Minibinder mutations against an AP2 domain-containing protein

The target is an AP2 domain-containing protein from Pseudomonadota.

Target sequence: MQYREHIIYTGEKFYVPENIQRIDIDYPKSTHGWQVRYAGKTKFFSDHNSERIGAEQALQQAIVHLTKMIDKYRAPTSLRRQTSPRKKTDLPLGISGPLMRVNKGRNTVEYNYSISIPRFGLKPTTKRVYIGTDKTFSPAKCRAALKRAKEIRKEAEKAYILAATEARRADNELLLEMSHWTEADIASHQSH

Starting binder: MSALQELRSVFFDFLEALPRRYRRGRGREARRKRRRMRRYLRRFRSGRISFRELIELIRALARR

Predicted complex (target, then binder):
Amino acid sequence: MQYREHIIYTGEKFYVPENIQRIDIDYPKSTHGWQVRYAGKTKFFSDHNSERIGAEQALQQAIVHLTKMIDKYRAPTSLRRQTSPRKKTDLPLGISGPLMRVNKGRNTVEYNYSISIPRFGLKPTTKRVYIGTDKTFSPAKCRAALKRAKEIRKEAEKAYILAATEARRADNELLLEMSHWTEADIASHQSH
Amino acid sequence: MSALQELRSVFFDFLEALPRRYRRGRGREARRKRRRMRRYLRRFRSGRISFRELIELIRALARR
Repeated sequence: MQYREHIIYTGEKFYVPENIQRIDIDYPKSTHGWQVRYAGKTKFFSDHNSERIGAEQALQQAIVHLTKMIDKYRAPTSLRRQTSPRKKTDLPLGISGPLMRVNKGRNTVEYNYSISIPRFGLKPTTKRVYIGTDKTFSPAKCRAALKRAKEIRKEAEKAYILAATEARRADNELLLEMSHWTEADIASHQSH
Repeated sequence: MSALQELRSVFFDFLEALPRRYRRGRGREARRKRRRMRRYLRRFRSGRISFRELIELIRALARR
């Protein structure tokens, strides 16, 4: 989990986890608090509610909410949902071809689909799905190979999202536990 | 810097330093480090270690 230092409008410094942003607006209405943004959803935690909780307690509430969102939703990922504008085929995201490969040992031309395999925390890899040779290639073999390529890509995307979600949730217990600490708690537990 | 913010600083450094689950069998290392972190926090809450000792233990755990 990443974090950053942030200085709020009062000059106070905070260490803020990812997915939480500071809002400090003085005009036209004074707005000061923490915004949680996760899985396309937002929630704001004001410094200035009826209880006058301040920036520290608002951050604690924001962190508690973030832990609930992490448990509820799949982790956001950087997987593209659209093909590149420069892709010249109507093939689904992460699939290219048919690609030609010359087999010098057999003096044949082989046709394959190439599948980009995203891997969480690792470099992407590539798999191939055989279609046929220059003599066995057919529309039916293309359709069958494309179906297998789509299945392979779908499985890889599911595995990536699962791994990202597990990684995000793995820290959640500690993050939630830390969110309940206060200055008073620390002072009461310090040894002299 | 307040004591709470100092604790948050070393806590988030620890979380950022944890190896990713799928990276070459490092899931076991990450689970072990999380168990140790929970143990350090409990020891501090029970008065078995000081705040300074807690901070140093967390920093050492993050570096390993």

All structures and binding effects below are computed predictions, not laboratory measurements.

Round 1. With p.Asp13Glu/p.Arg34Lys, the binder is about as likely to bind, by the model, as the starting design, which remains the baseline. Glu13 only grazes target Tyr3, where Asp13 packed and hydrogen-bonded. Lys34 loses the salt bridge to target Asp171 but still touches Leu174 and bonds to the Ala170 backbone. Neither lost interaction seems essential here.

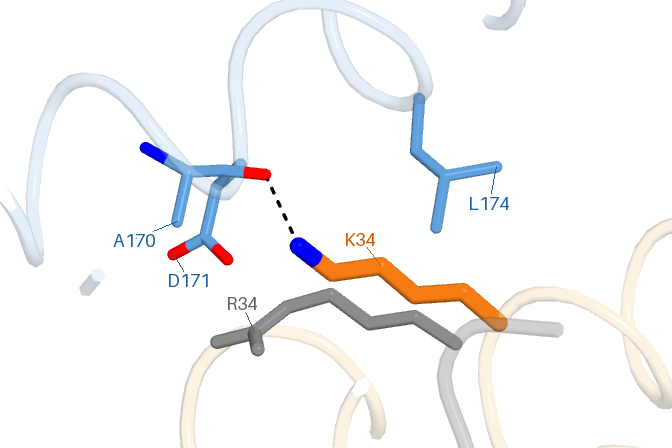
Binder p.Arg34Lys, with the old side chain gray, the new one orange, and target Ala170, Asp171 and Leu174 blue. Only one of the repeated predictions is pictured each time, with dashes for its possible hydrogen bonds; a bond that most other predictions lack is treated as absent in the text.

Round 2. The mutation p.Arg8Phe leaves the predicted chance of binding essentially unchanged and is not kept. Arg8, in the binder's first helix, formed a salt bridge with target Glu56, whereas Phe8 lies against target Ile63 and Met178. Hydrophobic contact plausibly makes up for the missing charge pair.

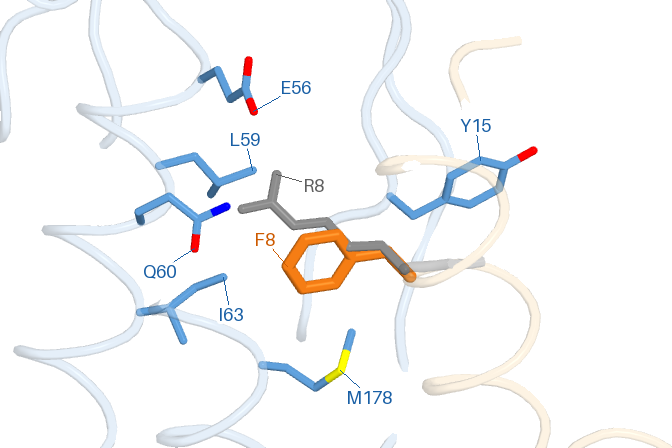
Binder p.Arg8Phe with target Tyr15, Glu56, Leu59, Gln60, Ile63 and Met178.

Round 3. The model finds p.Arg8Ser/p.Arg34Lys less likely to bind than the baseline. Ser8 touches target Tyr15 but has neither arginine's salt bridge nor phenylalanine's bulk. Lys34 holds on to target Asp171 this time. Since Lys34 was tolerated in round 1, the serine is the likelier cause, though it is not tested alone.

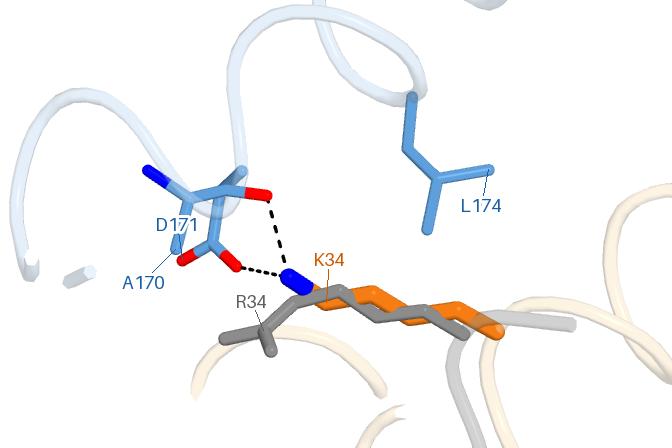
Binder p.Arg34Lys beside target Ala170, Asp171 and Leu174.

Round 4. For p.Ala3Arg/p.Phe11Tyr, binding is predicted to be about as likely as before, so the baseline stands. Arg3 rests on target Ile186, which alanine hardly reached. Tyr11 keeps phenylalanine's contacts with target Leu174 and Met178, loses Leu175, and adds a hydrogen bond to the Leu174 backbone. The preserved ring may explain the tolerance.

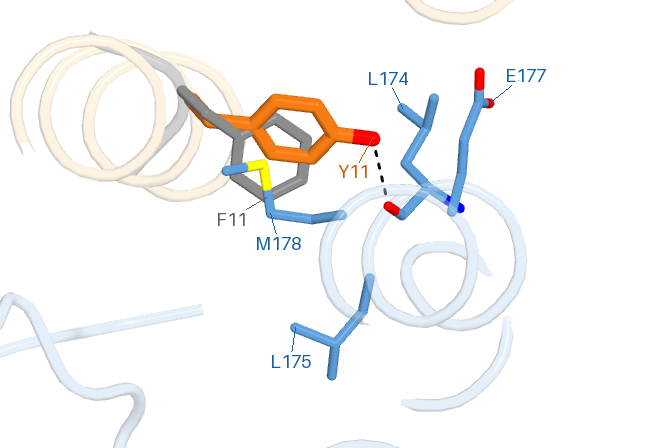
Binder p.Phe11Tyr with target Leu174, Leu175, Glu177 and Met178.

Round 5. The pair p.Ala3Leu/p.Arg38Asn is more likely to bind, by the model, and becomes the baseline. Near the start of the binder's first helix, Leu3 packs against target Ile186 and Gln190, which alanine only brushed, and its backbone bonds to Glu183. Asn38 retains contact with target Leu174 but gives up the Glu173 salt bridge. The new packing probably outweighs that loss.

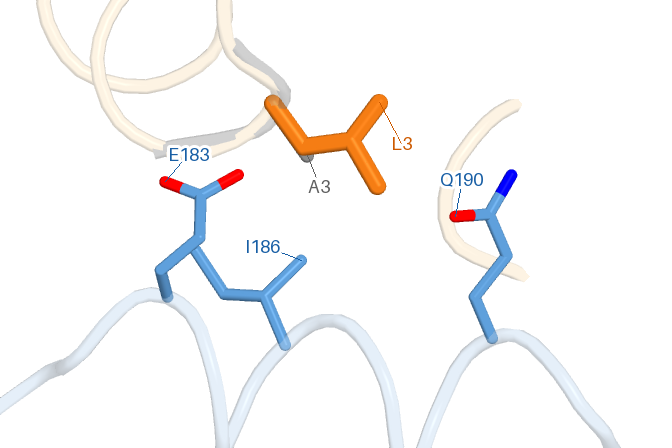
Binder p.Ala3Leu with target Glu183, Ile186 and Gln190.

Round 6. The reversion p.Asn38Arg makes binding more likely still in the model and is carried forward. Arg38, in the binder's second helix, recovers its salt bridge to target Glu173, and nearby binder Leu41 gains contact with target Glu177 and Trp181. A long, positive side chain appears to suit this acidic stretch. The new baseline differs from the start only by Leu3, which isolates that mutation as a predicted gain.

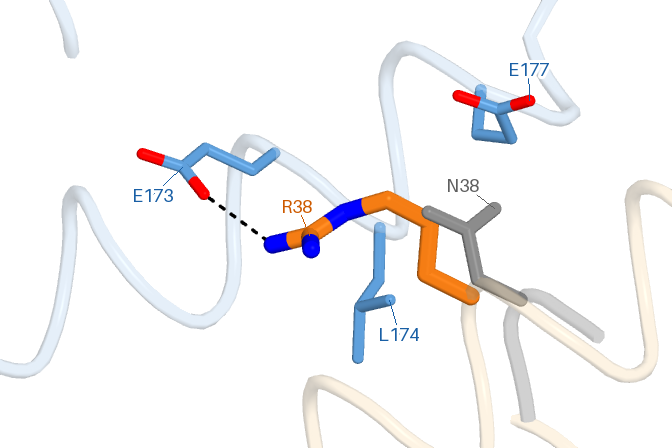
Binder p.Asn38Arg with target Glu173, Leu174 and Glu177.

Round 7. With p.Leu7Lys/p.Arg34Tyr, the design is far less likely to bind, by the model. Lys7 still touches target Met178 and Trp181 and adds bonds to their backbones, but it puts a charge where leucine met nonpolar side chains. Tyr34 replaces the salt bridge to target Asp171 with a hydrogen bond. Binder Leu3 and Leu4 also lose their backbone bonds to target Glu183. Either mutation could be responsible.

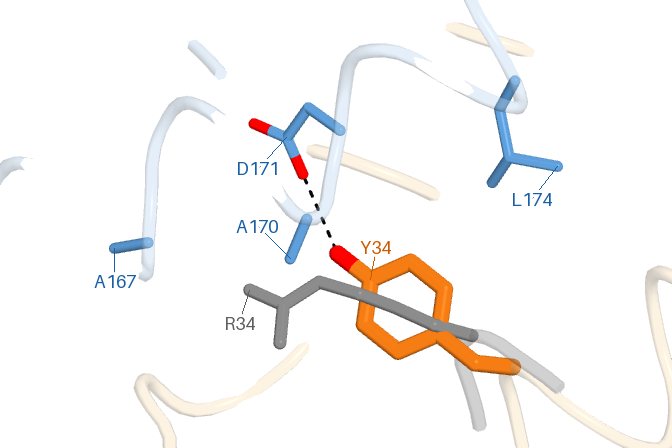
Binder p.Arg34Tyr with target Ala167, Ala170, Asp171 and Leu174.

Round 8. The model also rates p.Arg34Tyr/p.Phe44Leu much less likely to bind than the baseline. Tyr34 makes the same exchange at target Asp171. Binder Phe44 spanned target Trp181, Ile186 and His189, while the smaller Leu44 reaches only His189. Losing that aromatic coverage may contribute, but the two effects cannot be separated.

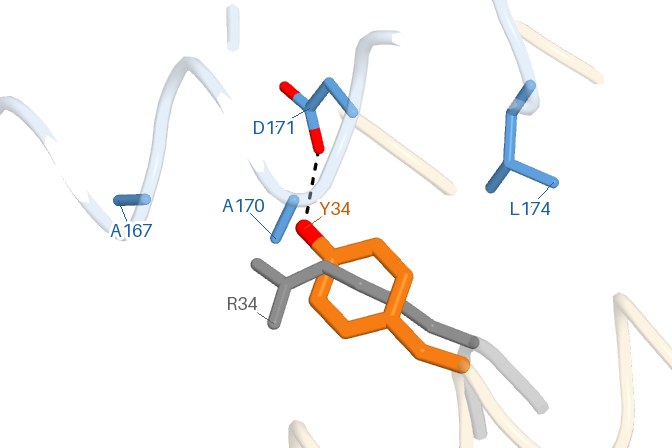
Binder p.Arg34Tyr shown against target Ala167, Ala170, Asp171 and Leu174.

Round 9. Binding is predicted to be less likely with p.Gly25Glu/p.Arg34Tyr. Binder position 25 lies in a loop and has no lasting target contact as either residue. Tyr34 packs on target Ala170, Asp171 and Leu174, again without a salt bridge. This casts suspicion on the tyrosine, although replacing glycine could also strain the loop. Lys34 lost that bridge at no evident cost in round 1, so ring shape may matter as well as charge.

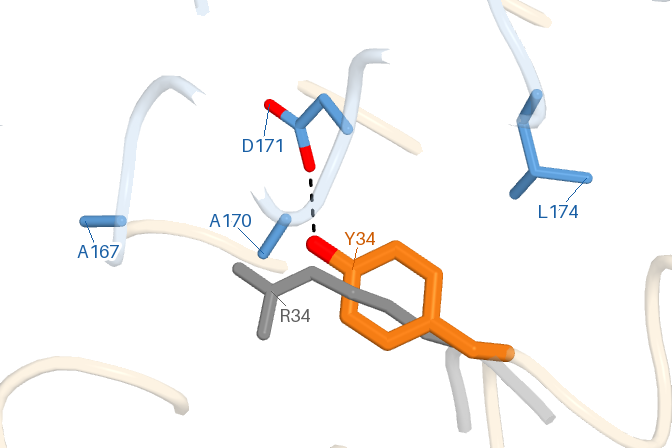
Binder p.Arg34Tyr near target Ala167, Ala170, Asp171 and Leu174.

Round 10. After p.Arg45Lys, the model sees no real change in the likelihood of binding, and the baseline stays. Like arginine, binder Lys45 leans on target Trp181 and bonds to His189 through its own backbone. Neither contact seems to need arginine's guanidinium group.

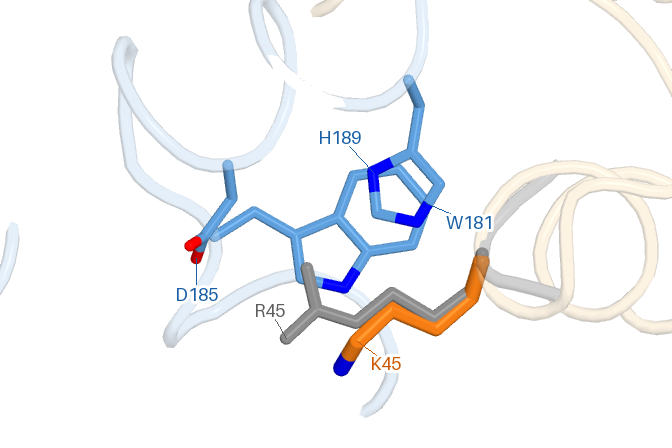
Binder p.Arg45Lys with target Trp181, Asp185 and His189.

Round 11. The combination p.Tyr22Ala/p.Arg34Tyr is less likely to bind, by the model. In the binder's loop, Ala22 loses the contact that tyrosine made with target Phe120. Tyr34 once more offers target Asp171 only a hydrogen bond in place of the charge pair. Every pairing with Tyr34 so far falls below the baseline, which suggests a poor fit without isolating it.

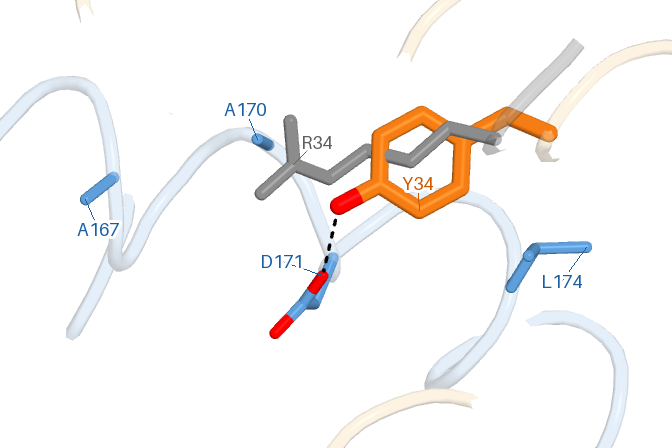
Binder p.Arg34Tyr alongside target Ala167, Ala170, Asp171 and Leu174.

Round 12. On its own, p.Phe11Ile lowers the predicted chance of binding. Binder Phe11 covered target Leu174, Leu175 and Met178, and Ile11 touches only Met178. Given that tyrosine was tolerated in round 4, this patch seems to need the reach of an aromatic ring, not just hydrophobicity.

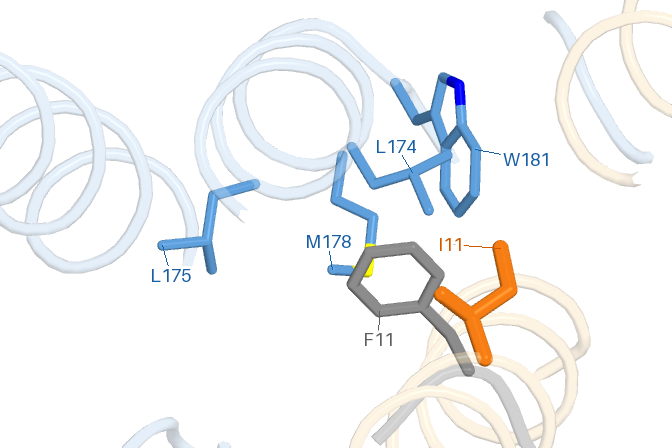
Binder p.Phe11Ile with target Leu174, Leu175, Met178 and Trp181.

Round 13. The model makes p.Leu15Lys/p.Glu16Val far less likely to bind. At the end of the binder's first helix, Leu15 packed on target Met1 and Asp171, while Glu16 lay against Gln2 and Tyr3 and shared a backbone hydrogen bond with Met1. Neither replacement holds a stable contact, and the binder shifts on the target. Together, the original residues probably anchor this end.

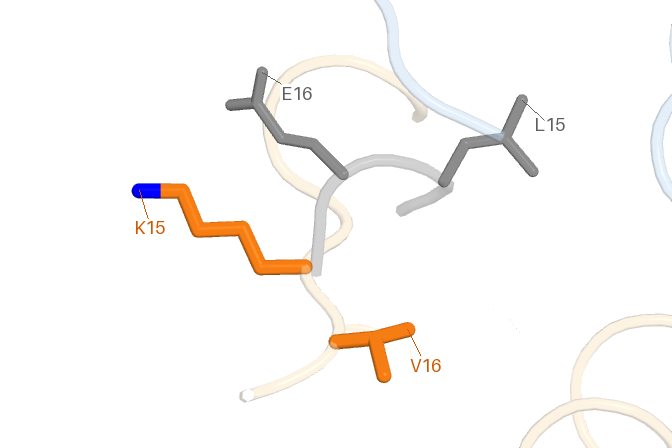
Binder p.Leu15Lys/p.Glu16Val, with the old binder laid onto the new pose and no target residue near enough to draw.

Round 14. With p.Leu7Met/p.Glu16Thr, the predicted likelihood of binding falls sharply. Met7 keeps target Trp181 but exchanges Met178 for Ile186. Thr16 bonds to the backbone of target Met1 and no longer packs on Gln2 or Tyr3. Like valine, threonine is short, beta-branched and less suited to a helix, which could matter, though Met7 may share the responsibility.

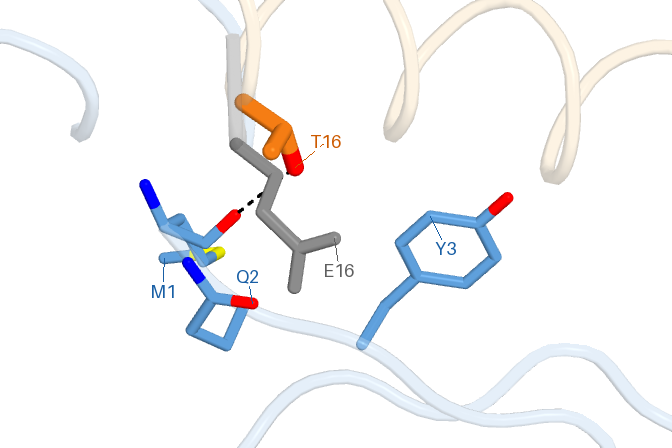
Binder p.Glu16Thr with target Met1, Gln2 and Tyr3.

Round 15. The single mutation p.Gln5Glu leaves the design much less likely to bind, by the model. Binder Gln5 packed on target Phe14 and Tyr15 and hydrogen-bonded to both Glu56 and the Tyr15 backbone. Glu5 loses all of this and merely skims target Glu183. The likely reason is that glutamate lacks the amide's hydrogen-bond donor and is repelled by Glu56.

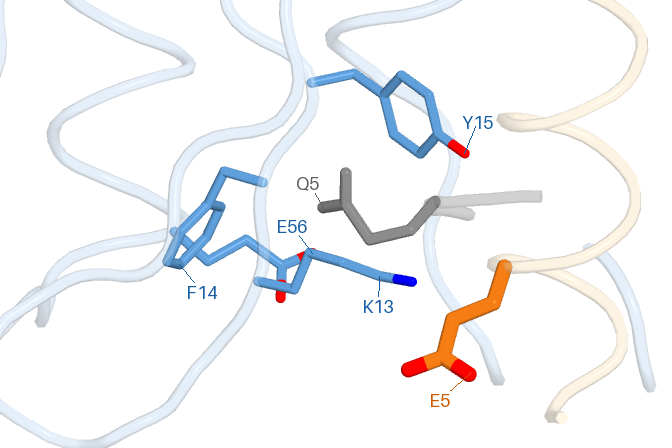
Binder p.Gln5Glu with target Lys13, Phe14, Tyr15 and Glu56.

Round 16. According to the model, p.Leu4Arg is far less likely to bind. Arg4 keeps leucine's contacts with target Glu56, Thr182, Glu183 and Ile186, adding a salt bridge to Glu56 and hydrogen bonds to Gln60 and the Trp181 backbone. Although binder Ser2 loses its bond to target Glu183, the contacts do not explain so large a drop. Burying a bulky, charged group may cost more than it returns.

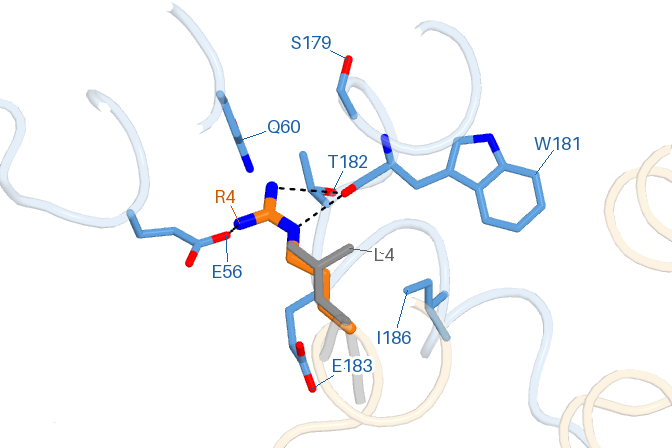
Binder p.Leu4Arg with target Glu56, Gln60, Ser179, Trp181, Thr182, Glu183 and Ile186.

Round 17. With p.Arg45Asn, the design is about as likely to bind as the baseline in the model, and the mutation is not kept. Asn45 preserves both the contact with target Trp181 and the backbone bond to His189, so binder position 45 apparently needs neither length nor charge.

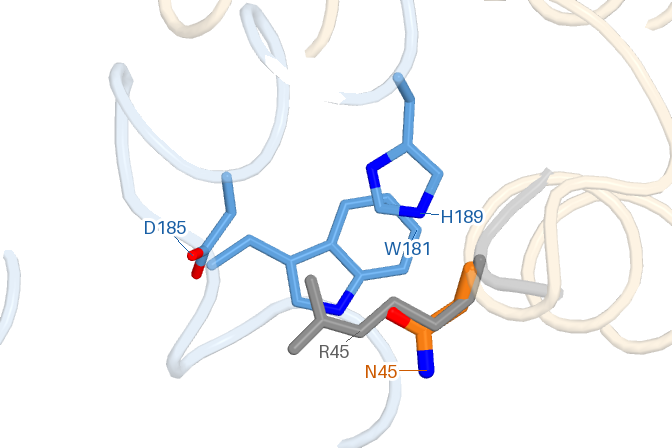
Binder p.Arg45Asn with target Trp181, Asp185 and His189.

The best design overall is the round 6 baseline, which carries only p.Ala3Leu. It has a confidently predicted interface and is more likely to bind than the start, by the model.

Final binder: MSLLQELRSVFFDFLEALPRRYRRGRGREARRKRRRMRRYLRRFRSGRISFRELIELIRALARR

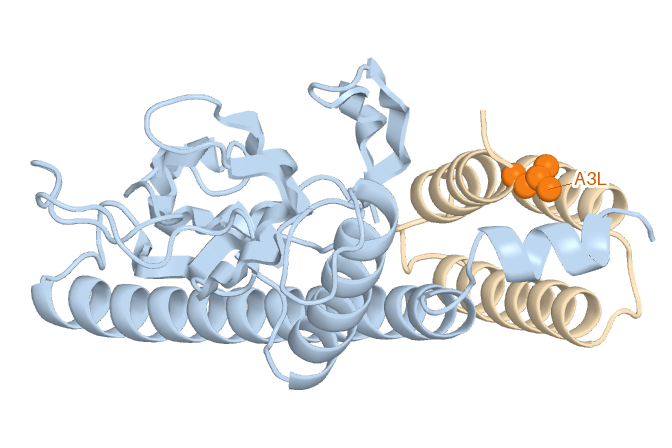
The final complex, with the target pale blue, the binder pale orange and the side chain that differs from the start as orange spheres.

For this target, the predictions favor a first helix with leucine at binder position 3 against target Ile186 and Gln190, leucine at 4, a neutral glutamine at 5 beside target Tyr15 and Glu56, and an aromatic ring at 11 over target Leu174 and Met178. In the second helix, they favor arginine at 38, facing target Glu173.

Paired mutations give weaker support for keeping binder Leu7 and Phe44 against target Trp181, Leu15 and Glu16 at the target's N-terminus, Tyr22 on target Phe120, and arginine or lysine at 34 near target Asp171. Binder position 8 accepts arginine or phenylalanine, and 45 accepts arginine, lysine or asparagine.

The predictions argue against arginine at binder position 4, glutamate at 5 and isoleucine at 11, and more tentatively against tyrosine at 34, serine at 8 and beta-branched residues at 16. Extra polar contacts are no guarantee of better predicted binding, especially when a charge replaces a well-packed leucine.